A phenylalanine just a few residues from the N-terminus sat at the heart of this binding site on the pyocin activator protein PrtN. It belonged to a largely nonpolar stretch of helix, and the starting nanobody gathered its three CDR loops around that helix. All structures and changes in binding described here were computed, and none was checked by measurement.

Target sequence: MNTQFALLAQYETTTIPLKDVCEEFFGVKKNTAEQQAKAGTFPVPTFKLRDSERSPTLIHVSDLAEYIDARYKQAKEEWTAVNTPAA

Starting nanobody: QVQLQESGGGLVQAGGSLRLSCTTSGFTSSLKLISWFRQAPGEEREFVGAIIIKLGHTDYADSVKGRFTISRDNAKNTFYLQMNSLKTEDTAVYYCAARKGVNVLNPGEDDYDYWGQGTQVTVSS

Modelled complex:
Amino acid sequence: MNTQFALLAQYETTTIPLKDVCEEFFGVKKNTAEQQAKAGTFPVPTFKLRDSERSPTLIHVSDLAEYIDARYKQAKEEWTAVNTPAA
Amino acid sequence: QVQLQESGGGLVQAGGSLRLSCTTSGFTSSLKLISWFRQAPGEEREFVGAIIIKLGHTDYADSVKGRFTISRDNAKNTFYLQMNSLKTEDTAVYYCAARKGVNVLNPGEDDYDYWGQGTQVTVSS
Repeated sequence: MNTQFALLAQYETTTIPLKDVCEEFFGVKKNTAEQQAKAGTFPVPTFKLRDSERSPTLIHVSDLAEYIDARYKQAKEEWTAVNTPAA
Repeated sequence: QVQLQESGGGLVQAGGSLRLSCTTSGFTSSLKLISWFRQAPGEEREFVGAIIIKLGHTDYADSVKGRFTISRDNAKNTFYLQMNSLKTEDTAVYYCAARKGVNVLNPGEDDYDYWGQGTQVTVSS
């Protein structure tokens, strides 16, 4: 099961509210995540569907999946470098 | 309690097609995912594909991608596995399975909550 598919199954939407993922995936509290989104410094792209302060800040499921997969790829490369038997 | 029943298995010639059905009954409103698995003799059970019940999105194992398609008929509470361009290595017992939850950060909940009894698919050369 690929990461994007698993996220779609979990959240049941392609556009996930930032508040629903910021703590568990990024270790950042909701207010801080919103400030980083406004400043353009949050680790994945954020956006709003409507031009309104009440409109929720969202992330796209594909960008969250890409973030997870990139972190996994880096960790696997580091693990492999330590744990691959020498020829 | 949810119950799953597979049907539609049988003998088919290589290159042929077969459609499996998975009929769901019971308290199905809590289910998030329907998946197909298969198990050949002497092998471990293998993921084939899945459908997200609410969204209709599908995912497939690389070995069947482009040949197999999962769909649903809401009126009959039935999920289908359409198998095209069948190969002898597709011979297995096919199972449908269902789960109530998915949590990417807690994959220890990978077990499916409900399983069918399986249906045999045999592909002859």

Numbering runs sequentially along each chain, without an antibody scheme, making that phenylalanine target F5. Each mutant was built on the working design, meaning the best one so far.

## Mutant 1: Aromatics in CDR3

Consider V102→Y with L105→W. Binder V102 had rested on target A6, A9 and Q10, and L105 on target E24 and F25. The pair worsened predicted binding and was dropped.

Both rings kept those partners, and Y102 also reached target M1. Binder K32 gained a salt bridge to target E12 but lost its hydrogen bond to the target's Q10 backbone, so the rings may have shifted the fit.

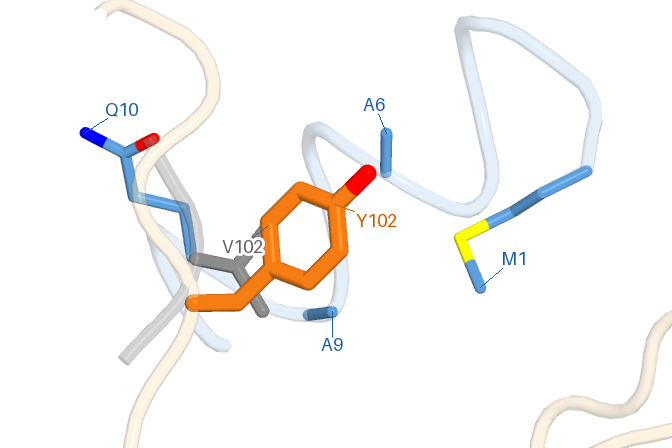
V102→Y, with the old side chain in gray, the new one in orange, and target M1, A6, A9 and Q10 in blue. Each close-up shows one of several predicted models, with close polar atoms joined by dashes; some don't hold up in repeat predictions, and the text doesn't count them.

## Mutant 2: Charges in CDR2 and CDR3

This mutant combined I52→L, L55→D, N103→R and L105→K. I52 had covered target F5, L8 and A9, and L55 target L8 and E12. N103 had grazed target Q10, while L105 met target E24 and F25. Predicted binding went sharply downward.

No reliable complex emerged. One plausible problem was placing an aspartate beside the target's greasy L8 and acidic E12.

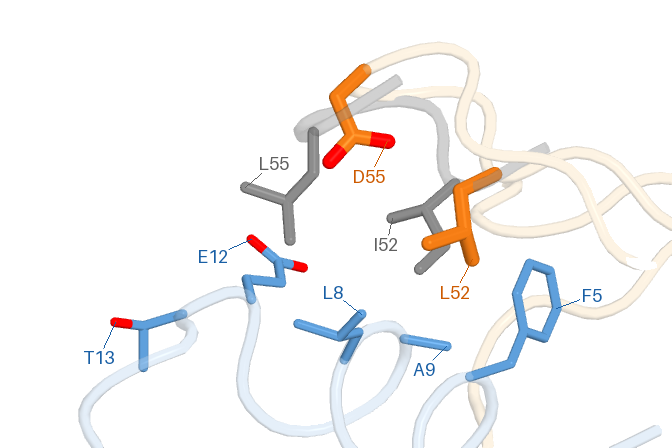
I52→L and L55→D near target F5, L8, A9, E12 and T13.

## Mutant 3: A lysine and an amide

L55→K replaced a contact with target L8 and E12. D59→N altered a residue that lay on target F5 and hydrogen-bonded to both the backbone and side chain of target N2. The computed verdict was strongly detrimental.

K55 left L8 and only brushed E12, while N59 lost the bond to N2's side chain. Binder K32 and K54 lost contacts too. Weaker nonpolar packing and fewer hydrogen bonds probably both contributed.

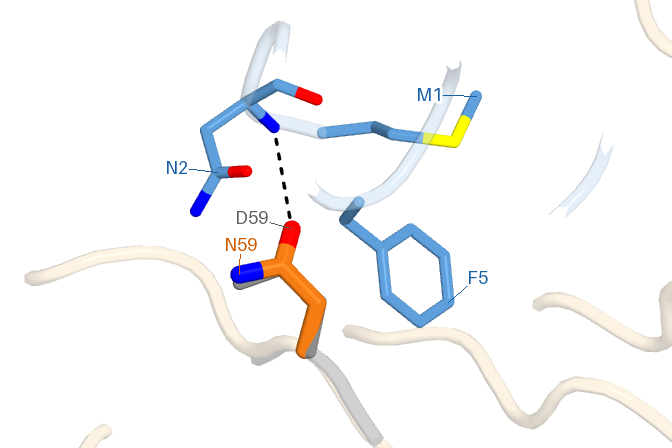
D59→N beside target M1, N2 and F5.

## Mutant 4: Moving the rings

Next came K32→Y, I52→F and H57→S. K32 had bonded to the target's Q10 backbone and leaned on its E12, I52 had covered target F5, L8 and A9, and H57 had touched L8. Once these changes were in, expected affinity was far lower.

The nanobody could not be placed with confidence. Phenylalanine may have crowded the helix, though any of the changes could have been responsible.

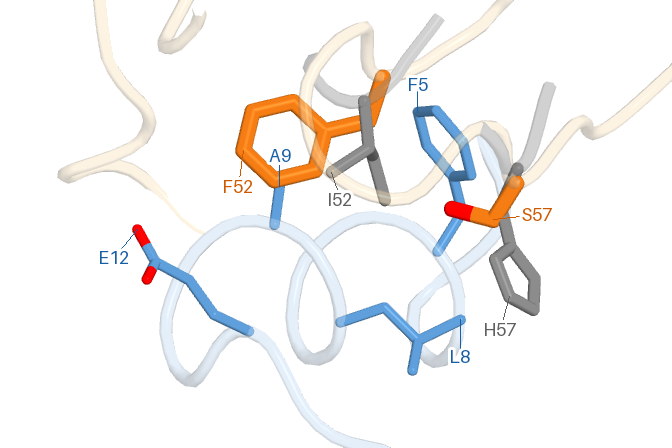
I52→F and H57→S near target F5, L8, A9 and E12.

## Mutant 5: Across the three loops

K32→Y, I52→V, L55→F and V102→Y replaced side chains that together had contacted target F5, A6, L8, A9, Q10 and E12. The computational read was a large loss in affinity.

Without a trustworthy structure, no particular contact could explain it.

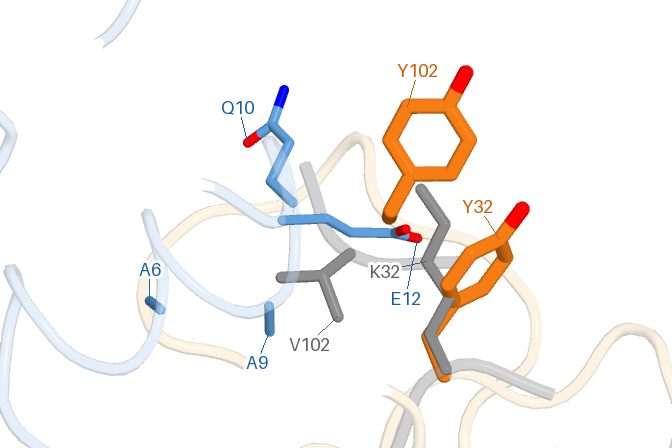
V102→Y and K32→Y near target A6, A9, Q10 and E12.

## Mutant 6: Swapping polarity

The changes were K32→L, I52→N and V104→S. K32 had engaged target Q10 and E12, and I52 target F5, L8 and A9. V104 had rested on target A6 and L7, its backbone bonding to Q10. This variant was predicted to engage PrtN much less strongly than the working design.

Its binding geometry was uncertain. Asparagine and serine likely suited the nonpolar helix poorly, since burying polar groups without partners costs energy.

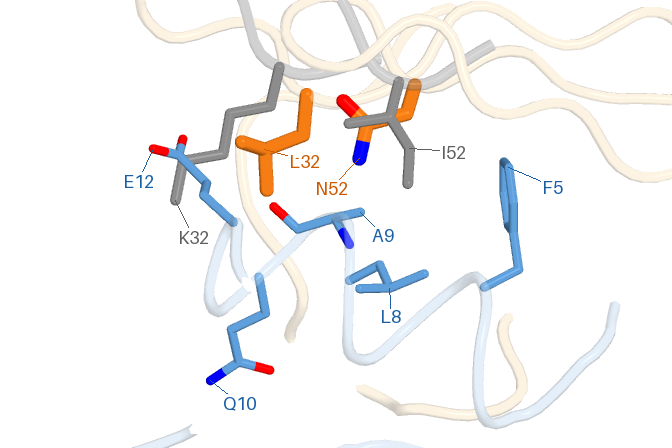
I52→N and K32→L near target F5, L8, A9, Q10 and E12.

## Mutant 7: Positions 101 and 105

Take G101→K with L105→F. The glycine had no lasting target contact, and the leucine lay against target E24 and F25. The pair left predicted binding about where it was, so the starting nanobody remained the working design.

F105 met the same partners and K101 found none, which probably explains the tie.

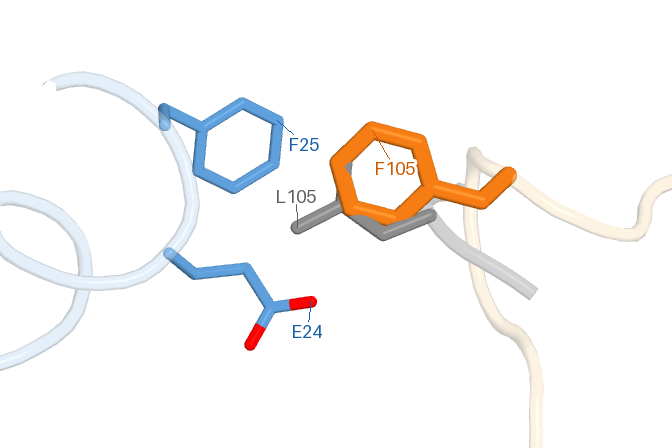
L105→F beside target E24 and F25.

## Mutant 8: Proline, tyrosine and arginine

This mutant carried I53→P, H57→Y and N106→R. Of the old residues, only H57 had a steady partner, target L8. The predicted direction was upward, and all three changes entered the working design.

Y57 stayed on L8, while P53 and R106 made no steady contact. Binder K32 and K54 gained salt bridges to target E12, although D59 lost a hydrogen bond to target N2 and V102 left target A6. Proline may have stiffened CDR2, or tyrosine may have covered L8 better, but their effects were not separated.

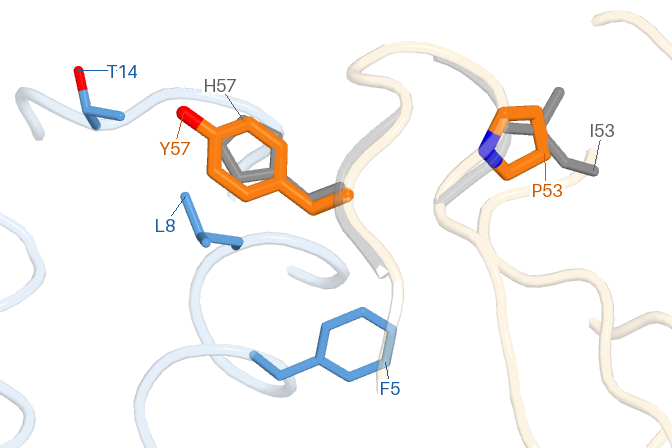
H57→Y and I53→P near target F5, L8 and T14.

## Mutant 9: Replacing CDR2 charges

K54→H replaced a lysine salt-bridged to target E12, and D59→W an aspartate lying on target F5. The prediction judged the pair very harmful.

W59 covered target M1 and F5. H54 still touched E12 but without the salt bridge, and binder K32 lost its bond to the target's Q10 backbone. Those polar losses may have outweighed anything the tryptophan offered.

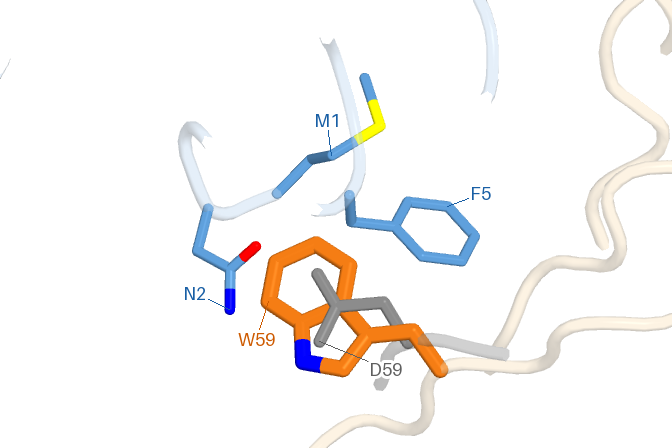
D59→W beside target M1, N2 and F5.

## Mutant 10: A pair of tryptophans

A50→W and D59→W enlarged residues that had both touched target F5. With them in place, predicted affinity fell steeply.

No dependable arrangement was found. Two large rings aimed at the same phenylalanine probably lacked room, especially where only an alanine had been.

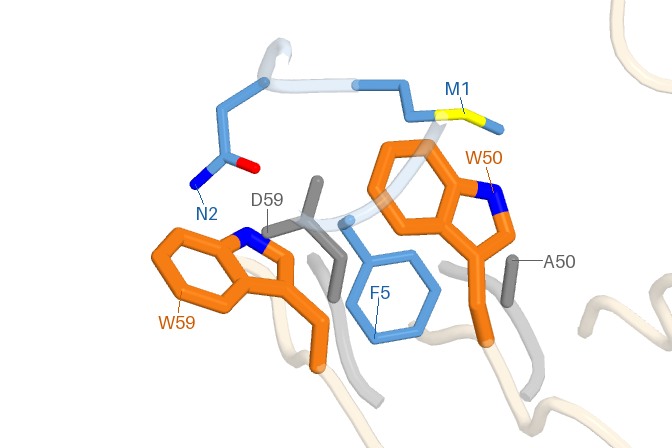
D59→W and A50→W near target M1, N2 and F5.

## Mutant 11: Lysines and a glycine

Here the changes were L33→K, Y57→G and L105→K. L33 had lain on target M1 and F5, Y57 on target L8, and L105 on target E24 and F25. The modelling pointed to a large loss of affinity.

The complex was too uncertain to inspect, but trading hydrophobic side chains for charges or glycine likely stripped away useful packing.

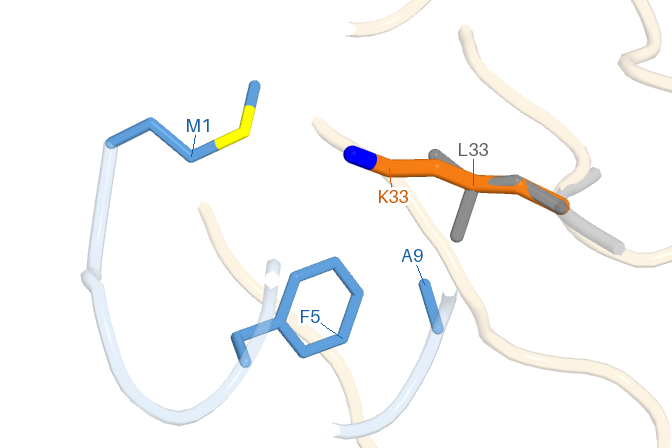
L33→K near target M1, F5 and A9.

## Mutant 12: Positions 58 and 102

T58→Y changed a residue that skimmed target F5, and V102→I one that sat on target A9 and Q10. The modelled variant bound less strongly than the working design.

Both new residues kept the same contacts, so the extra bulk apparently bought nothing. Binder K32 lost its salt bridge to target E12, a possible contributor.

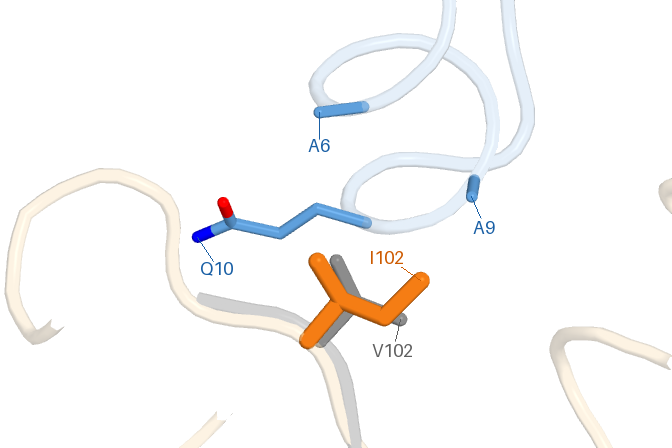
V102→I beside target A6, A9 and Q10.

## Mutant 13: Scattered changes

Now consider I34→V, D59→W, G101→K and N103→H. D59 had rested on target F5, N103 had grazed target Q10 and E24, and the others had no steady partner. The set improved predicted binding and became the working design.

W59 spread over target M1, N2 and F5, while H103 settled against Q10 and hydrogen-bonded to E24. V34 and K101 made no lasting contact. The gain came despite binder K32 and K54 losing their salt bridges to target E12. W59 and H103 seemed its likeliest sources, though neither was tested alone.

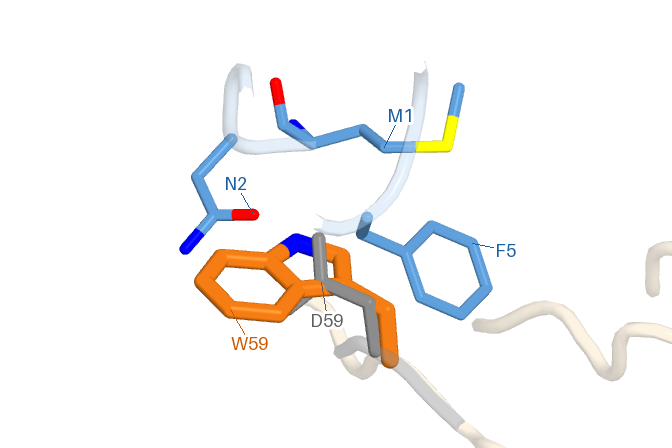
D59→W with target M1, N2 and F5.

## Mutant 14: Further along CDR3

This mutant paired L105→F with P107→L. By now L105 had no steady target contact, and P107 only brushed target M1. Predicted binding moved upward, and both changes were carried forward.

F105 nestled against target F25 and I68, L107 reached target A6, and binder framework residue F47 met M1. Broader hydrophobic coverage was the likely reason. L105→F had brought no gain in mutant 7, so its value may have depended on the surrounding loop.

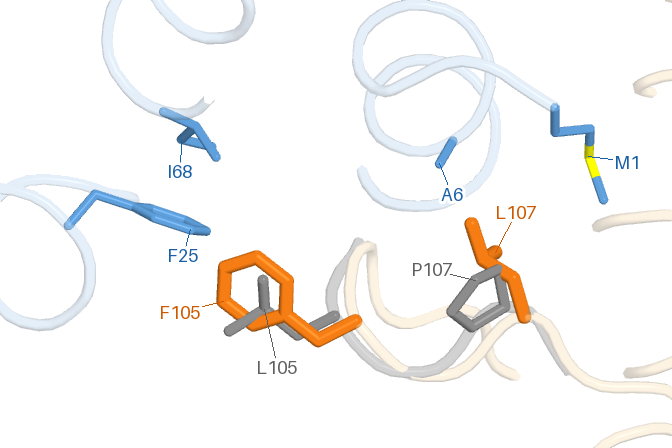
L105→F and P107→L near target M1, A6, F25 and I68.

## Mutant 15: Aliphatic swaps

I51→L changed a residue in glancing contact with target F5, and V102→M one resting on target A9 and Q10. The computed effect was inconsequential, and neither was kept.

L51 had no steady contact, while M102 added target A6. Flexible methionine seemed tolerated here, but touching more of the target brought no evident reward.

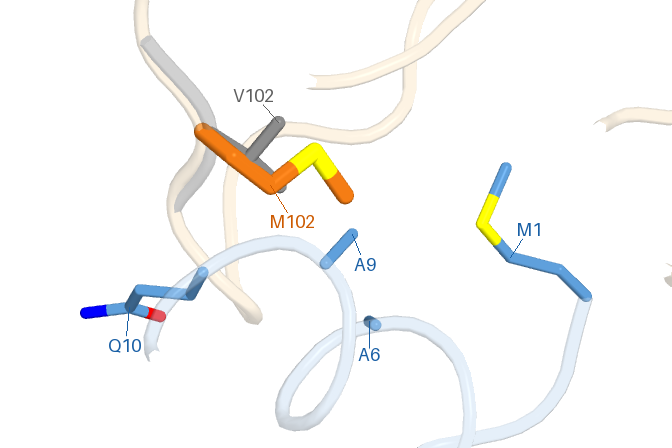
V102→M near target M1, A6, A9 and Q10.

## Mutant 16: Exchanging aromatics

The changes were Y57→I, V102→I, F105→R and Y112→G. Y57 had touched target L8 and T14, V102 target A9 and Q10, and F105 target F25 and I68, while Y112 had skimmed target M1. Once all were in, expected affinity was much lower.

R105 formed a salt bridge with target E24 but abandoned F25 and I68. I57 traded T14 for target F5, I102 kept its partners, and G112 had none. The new charge pair apparently could not compensate for lost aromatic packing.

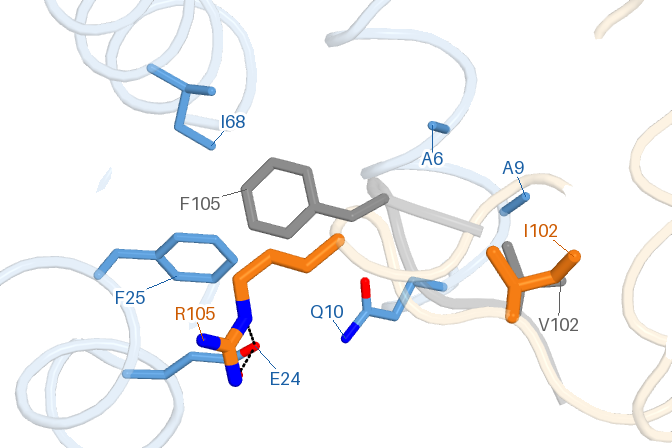
V102→I and F105→R near target A6, A9, Q10, E24, F25 and I68.

## Mutant 17: Two reversions and a methionine

W59→D and H103→N restored starting residues, alongside L107→M. W59 had covered target M1, N2 and F5, H103 had engaged target Q10 and E24, and L107 had touched target A6. This variant was predicted to hold PrtN less strongly than the working design.

D59 bonded to N2's backbone but left M1, N103 lost the E24 hydrogen bond, and M107 touched M1 and A6. Binder F105 also slipped off target I68. This supported a role for W59, H103 or both, though the methionine clouded the comparison.

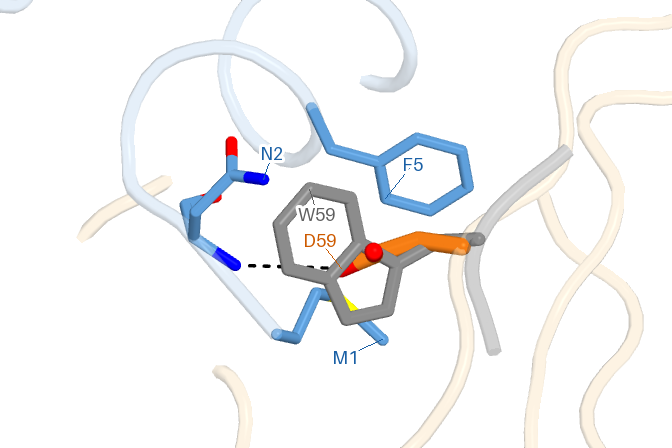
W59→D beside target M1, N2 and F5.

## What PrtN wants from a binder

The best design was mutant 14, predicted to bind far better than the start. It carried I34→V, I53→P, H57→Y, D59→W, G101→K, N103→H, L105→F, N106→R and P107→L, and its interface was modelled with confidence.

Final sequence: QVQLQESGGGLVQAGGSLRLSCTTSGFTSSLKLVSWFRQAPGEEREFVGAIIPKLGYTWYADSVKGRFTISRDNAKNTFYLQMNSLKTEDTAVYYCAARKKVHVFRLGEDDYDYWGQGTQVTVSS

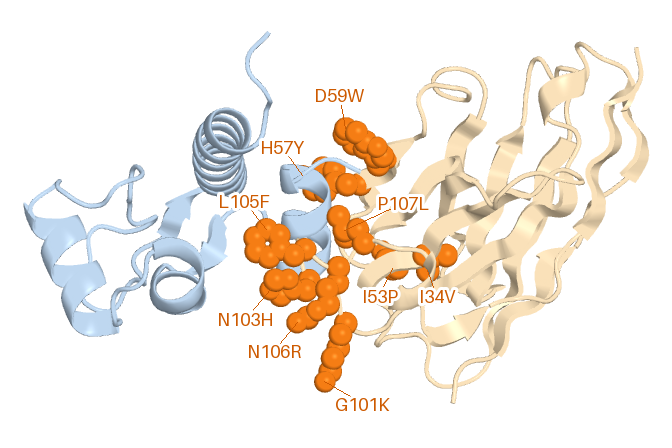
The final complex, with the target in pale blue, the binder in pale orange, and side chains that differ from the start as orange spheres.

The predictions favored a close hydrophobic fit around the target's N-terminal helix. Binder L33, a small A50 and I52 surrounded target F5, while L55 covered target L8. Binder V102, V104 and L107 continued the aliphatic lining, and no mutant that enlarged position 102 came out ahead.

Around that core, the favored combinations had aromatics: Y57 on target L8 and T14, W59 over target M1, N2 and F5, and F105 on target F25 and I68. Hydrogen bonds tied binder K32 and the V104 backbone to target Q10, and H103 to target E24. Binder K32 and K54 lay against target E12, though salt bridges there were an unreliable guide to the outcome.

Because changes always came in groups, these preferences remain inferences. The predictions argued against combinations that put charged or polar residues at binder positions 33, 52, 55, 104 or 105, or that crowded target F5 with large rings at 50 or 52.